A computed minibinder on the acidic helical face of a YbjN domain-containing protein

The surface covered by the binder was a largely helical face of the YbjN domain-containing protein from Fournierella, bordered by strands and loops. Acidic side chains surrounded a narrow apolar strip, with a few arginines among them. The binder was a 77-residue minibinder that met this face with its second and third helices. No laboratory measurements were made: the structures and the effects on binding were all computed predictions.

Target sequence: MGLVFTASEVLDLCELVLENDLLLDSRRNDERGDVRAELRLDFARFTIVCSVMEDEQVLHIWAFLPFDVENEQDALKMAIACHALNGLMILGKYTYNLEKDVALELDHFYGDGIDMDAVRRLLEGIFRPSLEEDGQRLIDLYNGTLPFDRFLTLIQE

Starting binder sequence: SKTYPELSDELDRIIVAFEAVHGQWEPDDPNAIEFRGNFDNFLRQARFMLANGADPDDIQHVLDKMSRTVKLLDRLR

Predicted starting complex, target first:
């Protein structure tokens, strides 16, 4: 059972996990209320953002996928792809804003407590592994190297 | 921007603060062990950057992370 932390203290936890568990160089911005780190994977780079919705007492972890959906046919495929992924995910969601942006988002209520282990589970246990696996599949779908029917088969394996 | 002697003096003060806070914990407490590791990682980074004349603002960022580490350990007590 964790302590009830302030928004600033939740960001402190995120900073430590990003630096010491994920081994990423993080940058704190107190005016925006976030901590950001660059995650470099073999296939892409992501900016992981840990931000706090203080009124809701929610830690909001997110990253944009590194592409913009520009045409309607790709938009329909991407919307269905995100929907299919979300149906398989226990925690977290891929969002497509129906204009151009796809993001992985993960929210955690900290109002009844949070600790280092909880933040580690969110970032190292859920967020990063999803980007490593499903993020790659979405990028391959976007750039045409993975056909849509193959994408739907792979995410179920 | 701070001078390298000013940054080195600040680092020394942060080390003293960490040892004071950390010393209040049982040595085998999981928080004490974890925060020692976290702090020592930043300490190695700060010392390397000072020895190699890194950008003072980048050194300051590491010192700020170290200060927040001390503060959080104290908060958990």
């Amino acid at each position: 059972m964790g302590l009830v932390f302030t928004a600033s203290e939740v960001l402190d936890l995120c900073e430590l996990v990003l630096e010491n568990d994920l081994l990423l160089d993080s940058r704190r911005n107190d005016e925006r209320g976030d901590v950001r780190a660059e995650l470099r994977l073999d296939f892409a780079r992501f900016t992981i953002v840990c931000s706090v919705m203080e009124d809701e007492q929610v830690l909001h972890i997110w990253a944009f996928l590194p592409f913009d959906v520009e045409n309607e046919q790709d938009a329909l495929k991407m919307a269905i792809a995100c929907h299919a992924l979300n149906g398989l995910m226990i925690l977290g969601k891929y969002t497509y804003n129906l204009e151009k942006d796809v993001a992985l988002e993960l929210d955690h209520f900290y109002g009844d407590g949070i600790d280092m282990d909880a933040v580690r589970r969110l970032l190292e246990g859920i967020f990063r592994p999803s980007l490593e696996e499903d993020g790659q599949r979405l990028i391959d779908l976007y750039n045409g190297t993975l056909p849509f029917d193959r994408f739907l088969t792979l995410i179920q394996e | 921007s701070k001078t390298y002697p000013e940054l080195s003096d600040e680092l020394d003060r942060i080390i003293v603060a960490f040892e004071a806070v950390h010393g209040q914990w049982e040595p085998d407490d999981p928080n004490a062990i974890e925060f020692r590791g976290n702090f020592d990682n930043f300490l190695r980074q700060a010392r390397f950057m000072l020895a190699n004349g890194a950008d003072p603002d980048d050194i300051q960022h590491v010192l700020d992370k170290m200060s927040r580490t001390v503060k959080l350990l104290d908060r958990l007590r």

In the starting model, helix 2 of the binder placed Phe35 against target Leu16 and Met116, and Phe42 against Leu16 and Glu19. Its Asn38 hydrogen-bonded to Asn20, and its Glu34 paired with Arg120 despite lying near Asp21. On helix 3, binder Asp58 and His61 met Arg27, Lys65 paired with Glu19 and Asp25, Arg68 with Glu15, and Arg75 with Glu9. Leu72 and Leu76 rested on Phe5, Leu72 also touching Asp12 and Leu13. This design was the first baseline; each mutant below was compared with the baseline of its time.

Predicted binding verdict, N38H + F42E + R68T in the binder: much worsened. The baseline was kept. Asn38 had touched Asn20, Phe42 had covered Leu16 and Glu19, and Arg68 had paired with Glu15. The mutant complex could not be modelled with confidence, so no new contacts could be read. One plausible factor was Glu42, which would put a negative charge beside Glu19, but the three changes were not separated.

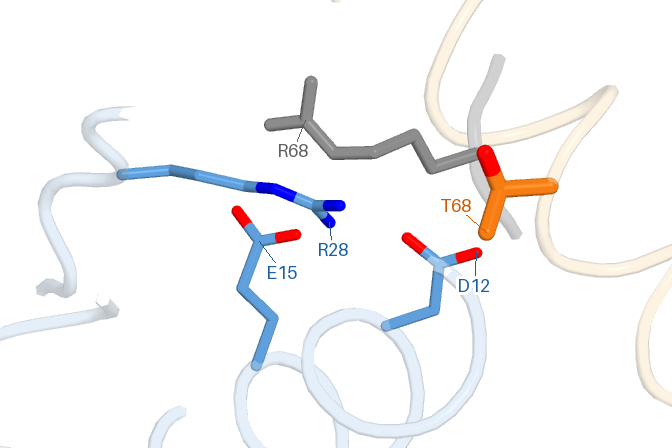
Close-up of R68T in the binder with target Asp12, Glu15 and Arg28; the old side chain is gray, the new one orange and the target's residues blue. Here and below, any dashes link polar atoms that lie close in one sampled model; the text goes by what most predictions agree on, which may be fewer bonds.

Were the binder to take on H61N, the predicted result would be an improvement in binding. This single change became part of the baseline. His61 had hydrogen-bonded to target Arg27 and lain against it, whereas Asn61 only grazed that residue. The contacts therefore did not explain the gain.

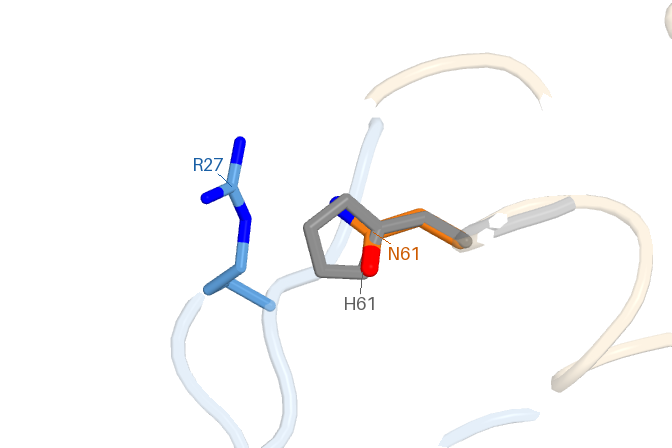
Close-up of H61N in the binder with target Arg27.

The predicted effect of N61Q + D64G on target engagement was an improvement relative to the baseline, and both changes were carried forward. Gln61 lay against Arg27 and its side chain hydrogen-bonded to the backbone of Arg28, a reach that the longer amide may have allowed. Position 64 touched no target residue before or after. Elsewhere, Lys71 gained a salt bridge with Asp12, while Phe35 lost its close packing on Leu16 and Met116. The two changes came together, so neither could be credited alone.

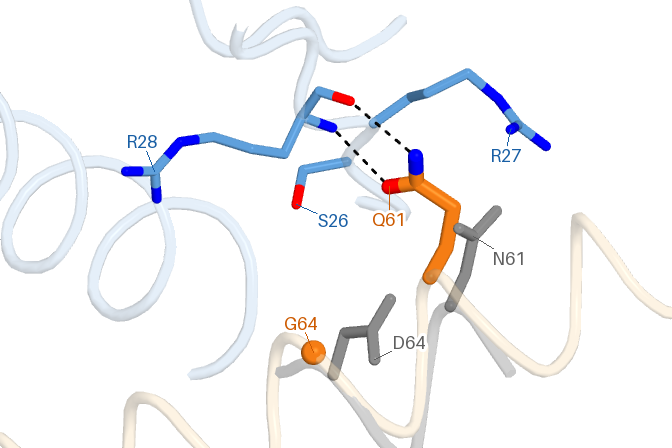
Close-up of N61Q and D64G in the binder with target Ser26, Arg27 and Arg28.

For the binder in complex with the target, the D57Y + D58E + Q61E + L76T mutant was predicted to be strongly affinity-reducing, and the baseline stood. Asp58 had formed a salt bridge with Arg27, but Glu58 merely brushed it. Glu61 lost the contacts Gln61 had made with Arg27 and Arg28, and Tyr57 touched nothing on the target. Thr76 stayed at the margin, near Leu3 and Phe5. Loss of the ionic contact at Arg27 probably contributed, though four changes were mixed.

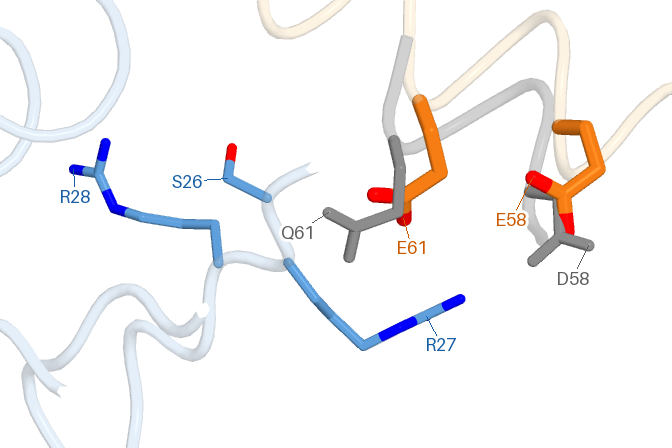
Close-up of Q61E and D58E in the binder with target Ser26, Arg27 and Arg28.

Predicted binding verdict, V16A in the binder: worsened. The baseline was unchanged. Position 16, on helix 1, had no target contact with either side chain. Even so, the modelled interface shifted: Phe35 gained contact with Leu13, Leu16 and Met116, while Asn38 lost Asn20 and Lys71 lost its salt bridge with Asp12. The smaller alanine may have loosened the binder's own packing, which the target contacts alone cannot show.

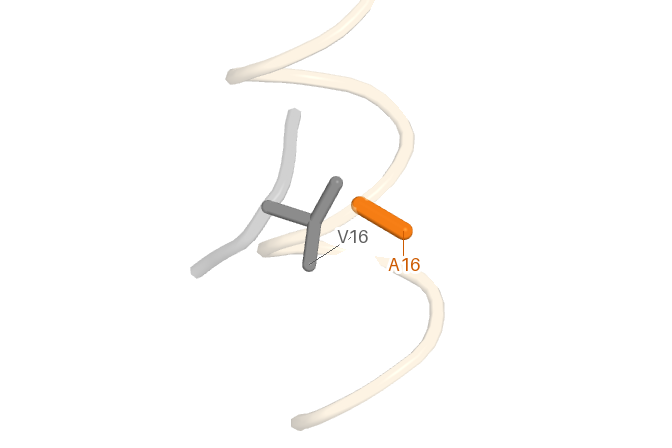
Close-up of V16A in the binder, where no target residue is close enough to be drawn.

Were the binder to take on N38F + L76F, the predicted result would be about the same binding. The baseline was retained. Phe38 kept contact with Asn20 and added Leu16, and Phe76 lay against Leu3, Phe5 and Leu13, where Leu76 had only skimmed Leu3. Against this, Lys71 lost its salt bridge with Asp12. The added apolar contact may have been offset by such losses.

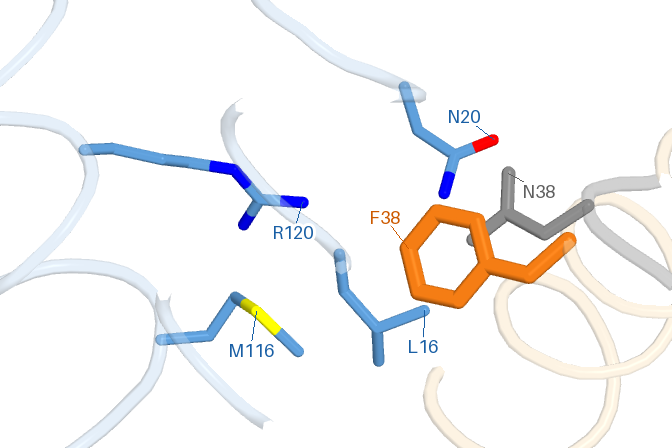
Close-up of N38F in the binder with target Leu16, Asn20, Met116 and Arg120.

The predicted effect of F42D + L72I + R75V on target engagement was a large reduction relative to the baseline, which was kept. Phe42 had covered Leu16 and Glu19, Leu72 had sat among Phe5, Leu13 and Leu16, and Arg75 had paired with Glu9 and hydrogen-bonded to the backbone of Val4. No reliable placement of the mutant was obtained. Valine cannot replace the charge of Arg75, which may have mattered, but the changes were not tested apart.

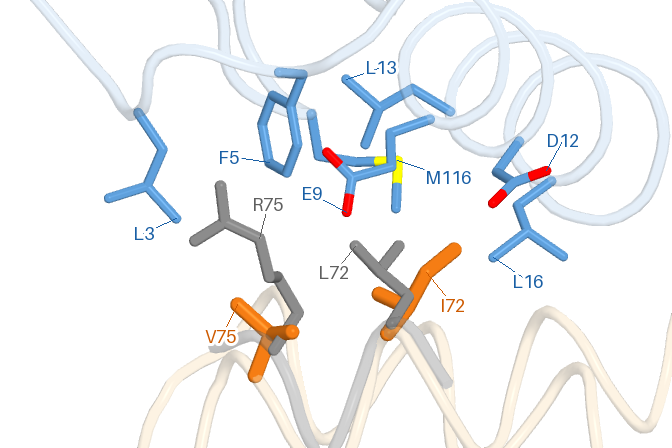
Close-up of R75V and L72I in the binder, with the variant laid onto the earlier design's pose, and target Leu3, Phe5, Glu9, Asp12, Leu13, Leu16 and Met116.

For the binder in complex with the target, the F42T + K65N + K71N + L72M mutant was predicted to be strongly affinity-reducing, leaving the baseline in place. Lys65 had formed salt bridges with Glu19 and Asp25, and Lys71 one with Asp12. Phe42 and Leu72 had supplied apolar contact. The mutant's position on the target was too uncertain to read. Removing two positive charges from an acidic surface was a likely cost, though not an isolated one.

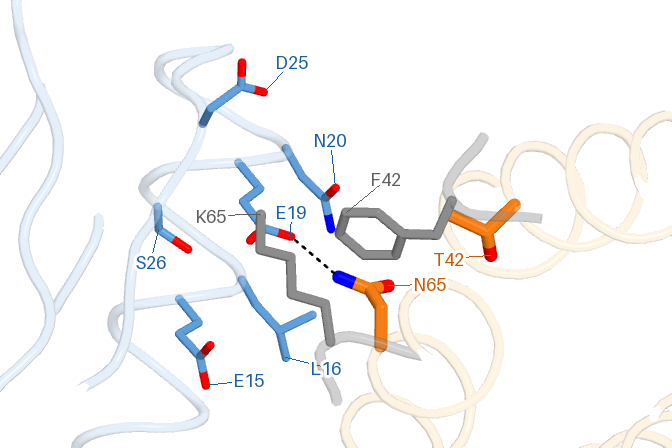
Close-up of K65N and F42T in the binder with target Glu15, Leu16, Glu19, Asn20, Asp25 and Ser26.

Predicted binding verdict, E34F + F35Y + L72F + L76Y in the binder: much worsened. The baseline did not move. Glu34 had paired with Arg120, Phe35 had touched Leu16 and Met116 lightly, Leu72 had filled the space around Phe5, Leu13 and Leu16, and Leu76 had sat at the edge by Leu3. The model gave no dependable complex. Phenylalanine at 34 could not keep the ionic contact, but the share of each change remained unknown.

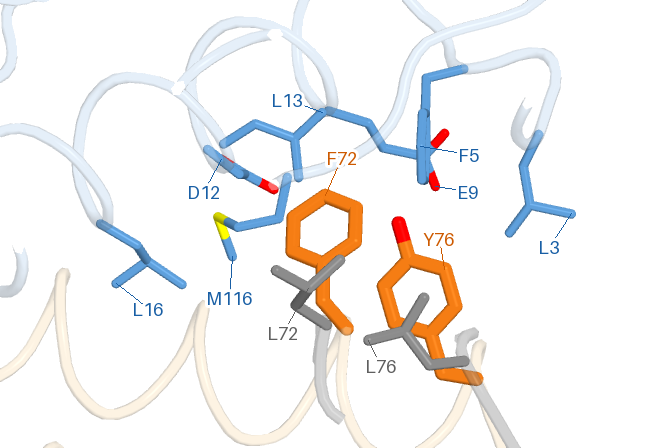
Close-up of L72F and L76Y in the binder, with the variant laid onto the earlier design's pose, and target Leu3, Phe5, Glu9, Asp12, Leu13, Leu16 and Met116.

Were the binder to take on E34D + F42Y, the predicted result would be a large loss of binding. The baseline was kept. Asp34 no longer reached any target residue, so the salt bridge with Arg120 disappeared, and Tyr42 only grazed Glu19 where Phe42 had also covered Leu16. The shorter acid may explain the first loss. Which change weighed more was not resolved.

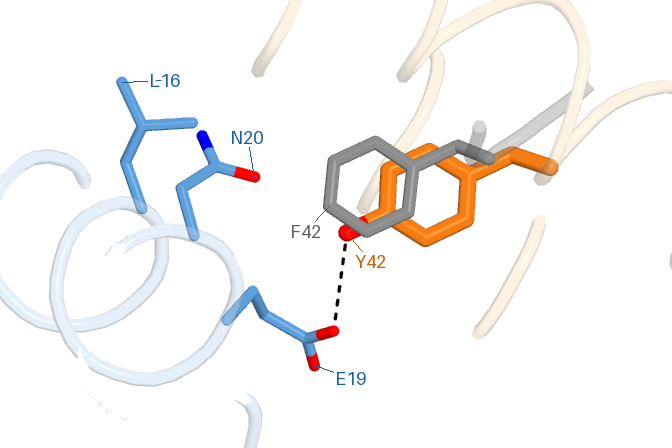
Close-up of F42Y in the binder with target Leu16, Glu19 and Asn20.

The predicted effect of F35N + K65Q + R75K on target engagement was a large reduction relative to the baseline, and none of the changes was kept. Phe35 had only lightly touched Leu16 and Met116, but Lys65 had paired with Glu19 and Asp25, and Arg75 with Glu9. The mutant complex was not modelled confidently. Glutamine at 65 lacks the positive charge suited to those acids, a possible reason within a mixed set.

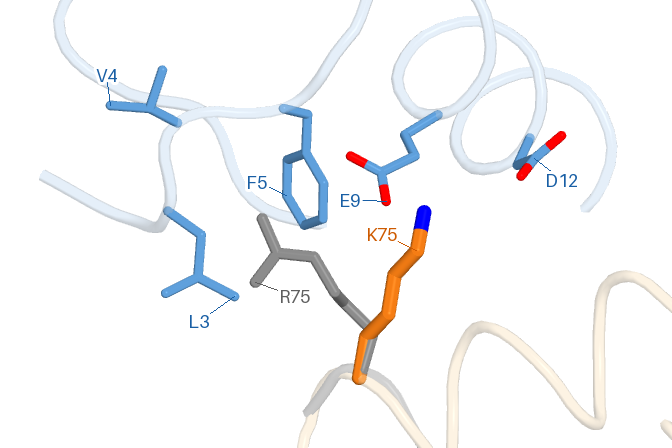
Close-up of R75K in the binder, with the variant laid onto the earlier design's pose, and target Leu3, Val4, Phe5, Glu9 and Asp12.

For the binder in complex with the target, the N38F + Q61N + V70T + L76F mutant was predicted to be roughly affinity-neutral, so the baseline stayed. Phe38 again met Leu16 and Asn20, and Phe76 again met Leu3, Phe5 and Leu13. Asn61 held Arg27 but lost the hydrogen bond to the backbone of Arg28, and position 70 made no contact either way. Gains in apolar contact may have balanced the lost polar ones.

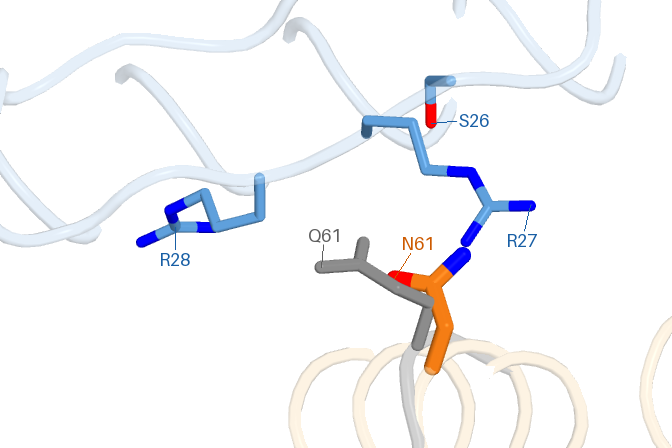
Close-up of Q61N in the binder with target Ser26, Arg27 and Arg28.

Predicted binding verdict, T3S + N38F + Q45R + K71R in the binder: improved. All four changes entered the baseline. Phe38 lay against Leu16, Asn20 and Met116. Arg45 formed salt bridges with Glu19 and Asp25, where Gln45 had barely met Asp25. Arg71 kept the salt bridge with Asp12 and added a hydrogen bond to Ser8, although it lay near the like-charged Arg28. Position 3 touched nothing. Added positive charge beside acidic residues was a reasonable explanation, without assigning the gain to one change.

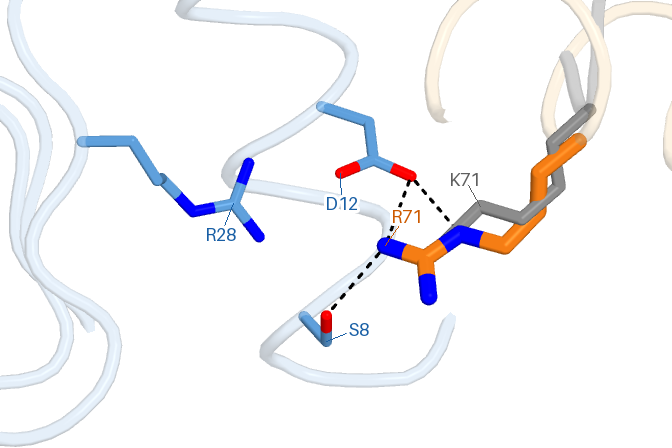
Close-up of K71R in the binder with target Ser8, Asp12 and Arg28.

Were the binder to take on F35L + F48D + L72I, the predicted result would be an improvement in binding. These changes, too, were carried into the baseline. Leu35 kept only a light touch on Met116, while Ile72 exchanged Phe5 for Leu16 and stayed on Asp12 and Leu13. Position 48 had no target contact. Lys65 gained a salt bridge with Glu15 and a hydrogen bond to Ser26. The contacts did not show which change was responsible.

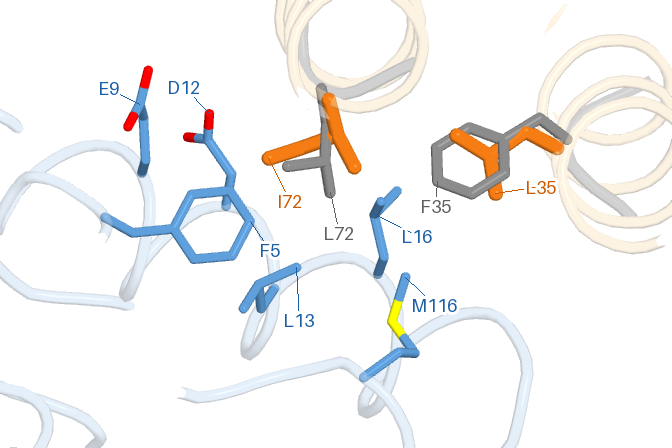
Close-up of L72I and F35L in the binder with target Phe5, Glu9, Asp12, Leu13, Leu16 and Met116.

The predicted effect of R13E + Q61F + I72L on target engagement was a large reduction relative to the baseline, which was retained. Phe61 still lay against Arg27 but lost the hydrogen bond to the backbone of Arg28, which its apolar side chain could not make. Leu72 moved onto Phe5 and Leu13, giving up Asp12 and Leu16. Position 13 had no target contact. The separate contributions were not known.

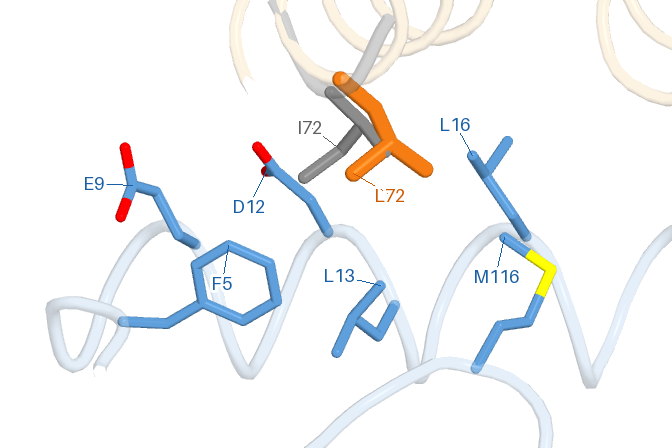
Close-up of I72L in the binder with target Phe5, Glu9, Asp12, Leu13, Leu16 and Met116.

For the binder in complex with the target, the F38M + R71Y mutant was predicted to be affinity-reducing, and the baseline was kept. Met38 held Leu16 and Asn20 and added Met116. Tyr71 hydrogen-bonded to Glu9 but gave up the contacts of Arg71 with Ser8 and Asp12. Loss of the positive charge at 71 was the more evident cost, although the two changes were tested only together.

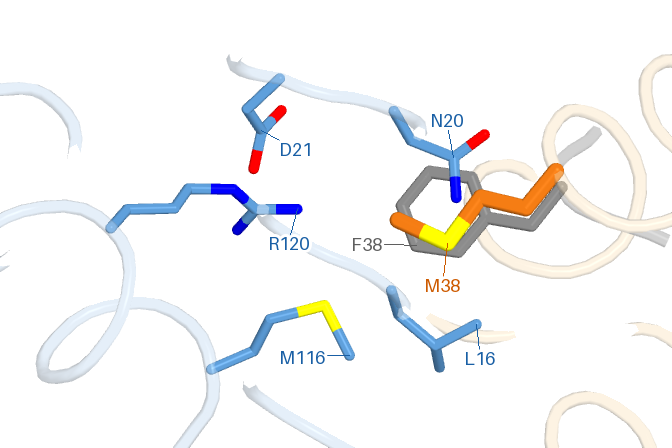
Close-up of F38M in the binder with target Leu16, Asn20, Asp21, Met116 and Arg120.

Predicted binding verdict, L35F + D57E in the binder: about steady. The baseline was left as it was. Phe35 lay against Leu16, whereas Leu35 had brushed Met116, but Phe38 lost its own contact with Leu16. Glu57, like Asp57, only skimmed Arg27. One apolar contact may simply have replaced another.

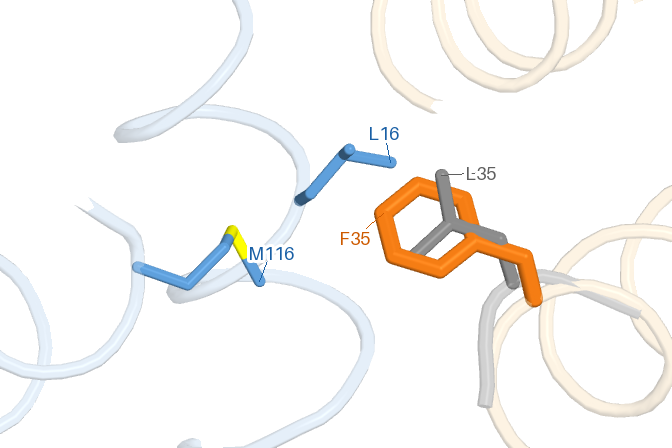
Close-up of L35F in the binder with target Leu16 and Met116.

Were the binder to take on N41S + T69N + R75A, the predicted result would be a large loss of binding. The baseline was unchanged. Ala75 lost the salt bridge with Glu9 and the hydrogen bond to the backbone of Val4, leaving faint contact with Leu3, Phe5 and Glu9. Ser41 lost a slight touch on Asn20, while Asn69 gained contact with Leu16. The small, uncharged alanine was the likeliest source of the loss, but it was not tested alone.

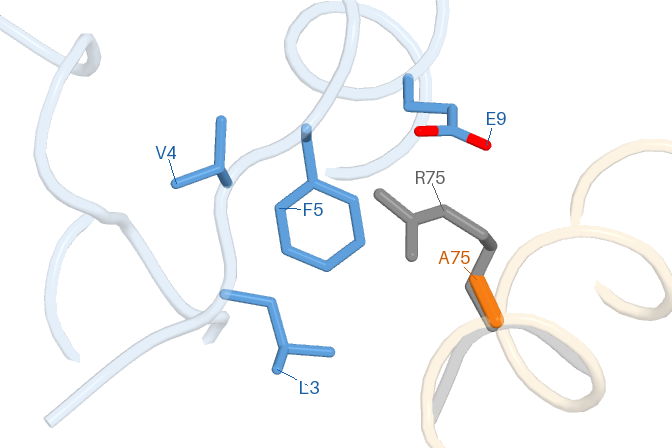
Close-up of R75A in the binder with target Leu3, Val4, Phe5 and Glu9.

The best design overall was therefore the baseline established by F35L + F48D + L72I. It also carried T3S, N38F, Q45R, H61Q, D64G and K71R, and it was predicted to bind far better than the starting design, with a confidently modelled interface.

Best binder sequence: SKSYPELSDELDRIIVAFEAVHGQWEPDDPNAIELRGFFDNFLRRARDMLANGADPDDIQQVLGKMSRTVRILDRLR

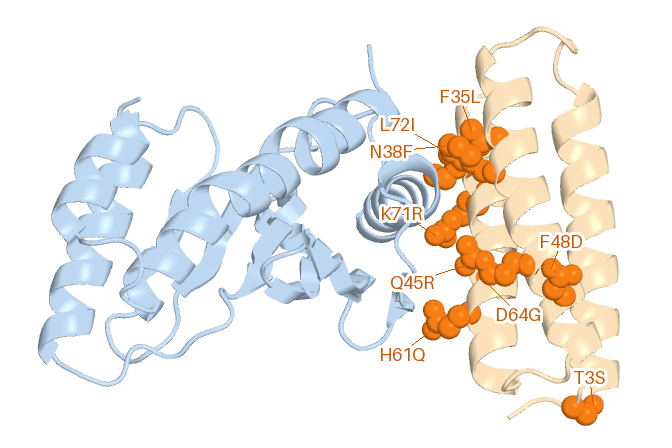
The whole final complex, with the target pale blue, the binder pale orange and the side chains that differ from the start shown as orange spheres.

Taken together, the predictions favored a binder that set positive side chains against the target's acids and kept a compact apolar seam between them. Lys65 faced Glu15 and Glu19, Arg45 faced Glu19 and Asp25, Arg68 faced Glu15, Arg71 faced Asp12, and Arg75 faced Glu9. Every mutant that removed the charge at 65, 68, 71 or 75 was predicted to be worse. Lysine at 75 also appeared in a much weaker mutant, so charge alone may not suffice there. All of these losses came from combined changes.

In the apolar seam, phenylalanine at 42 was the side chain to keep: aspartate, glutamate, threonine and tyrosine all appeared in much weaker mutants, though never alone. Phenylalanine suited position 38, beside Leu16 and Asn20. Position 35 accepted leucine or phenylalanine, while asparagine and tyrosine occurred only in poor combinations. An aliphatic side chain seemed best at 72, but the choice between leucine and isoleucine depended on accompanying changes.

Near the target's arginines, the predictions favored Glu34 for Arg120 and Asp58 for Arg27, even over the other acid in each case, again with doubt because changes were combined. At 61, a neutral amide was favored: asparagine improved on histidine by itself, whereas glutamate and phenylalanine appeared in much weaker mixtures. Finally, V16A, tested alone, warned against trimming a side chain merely because it does not touch the target.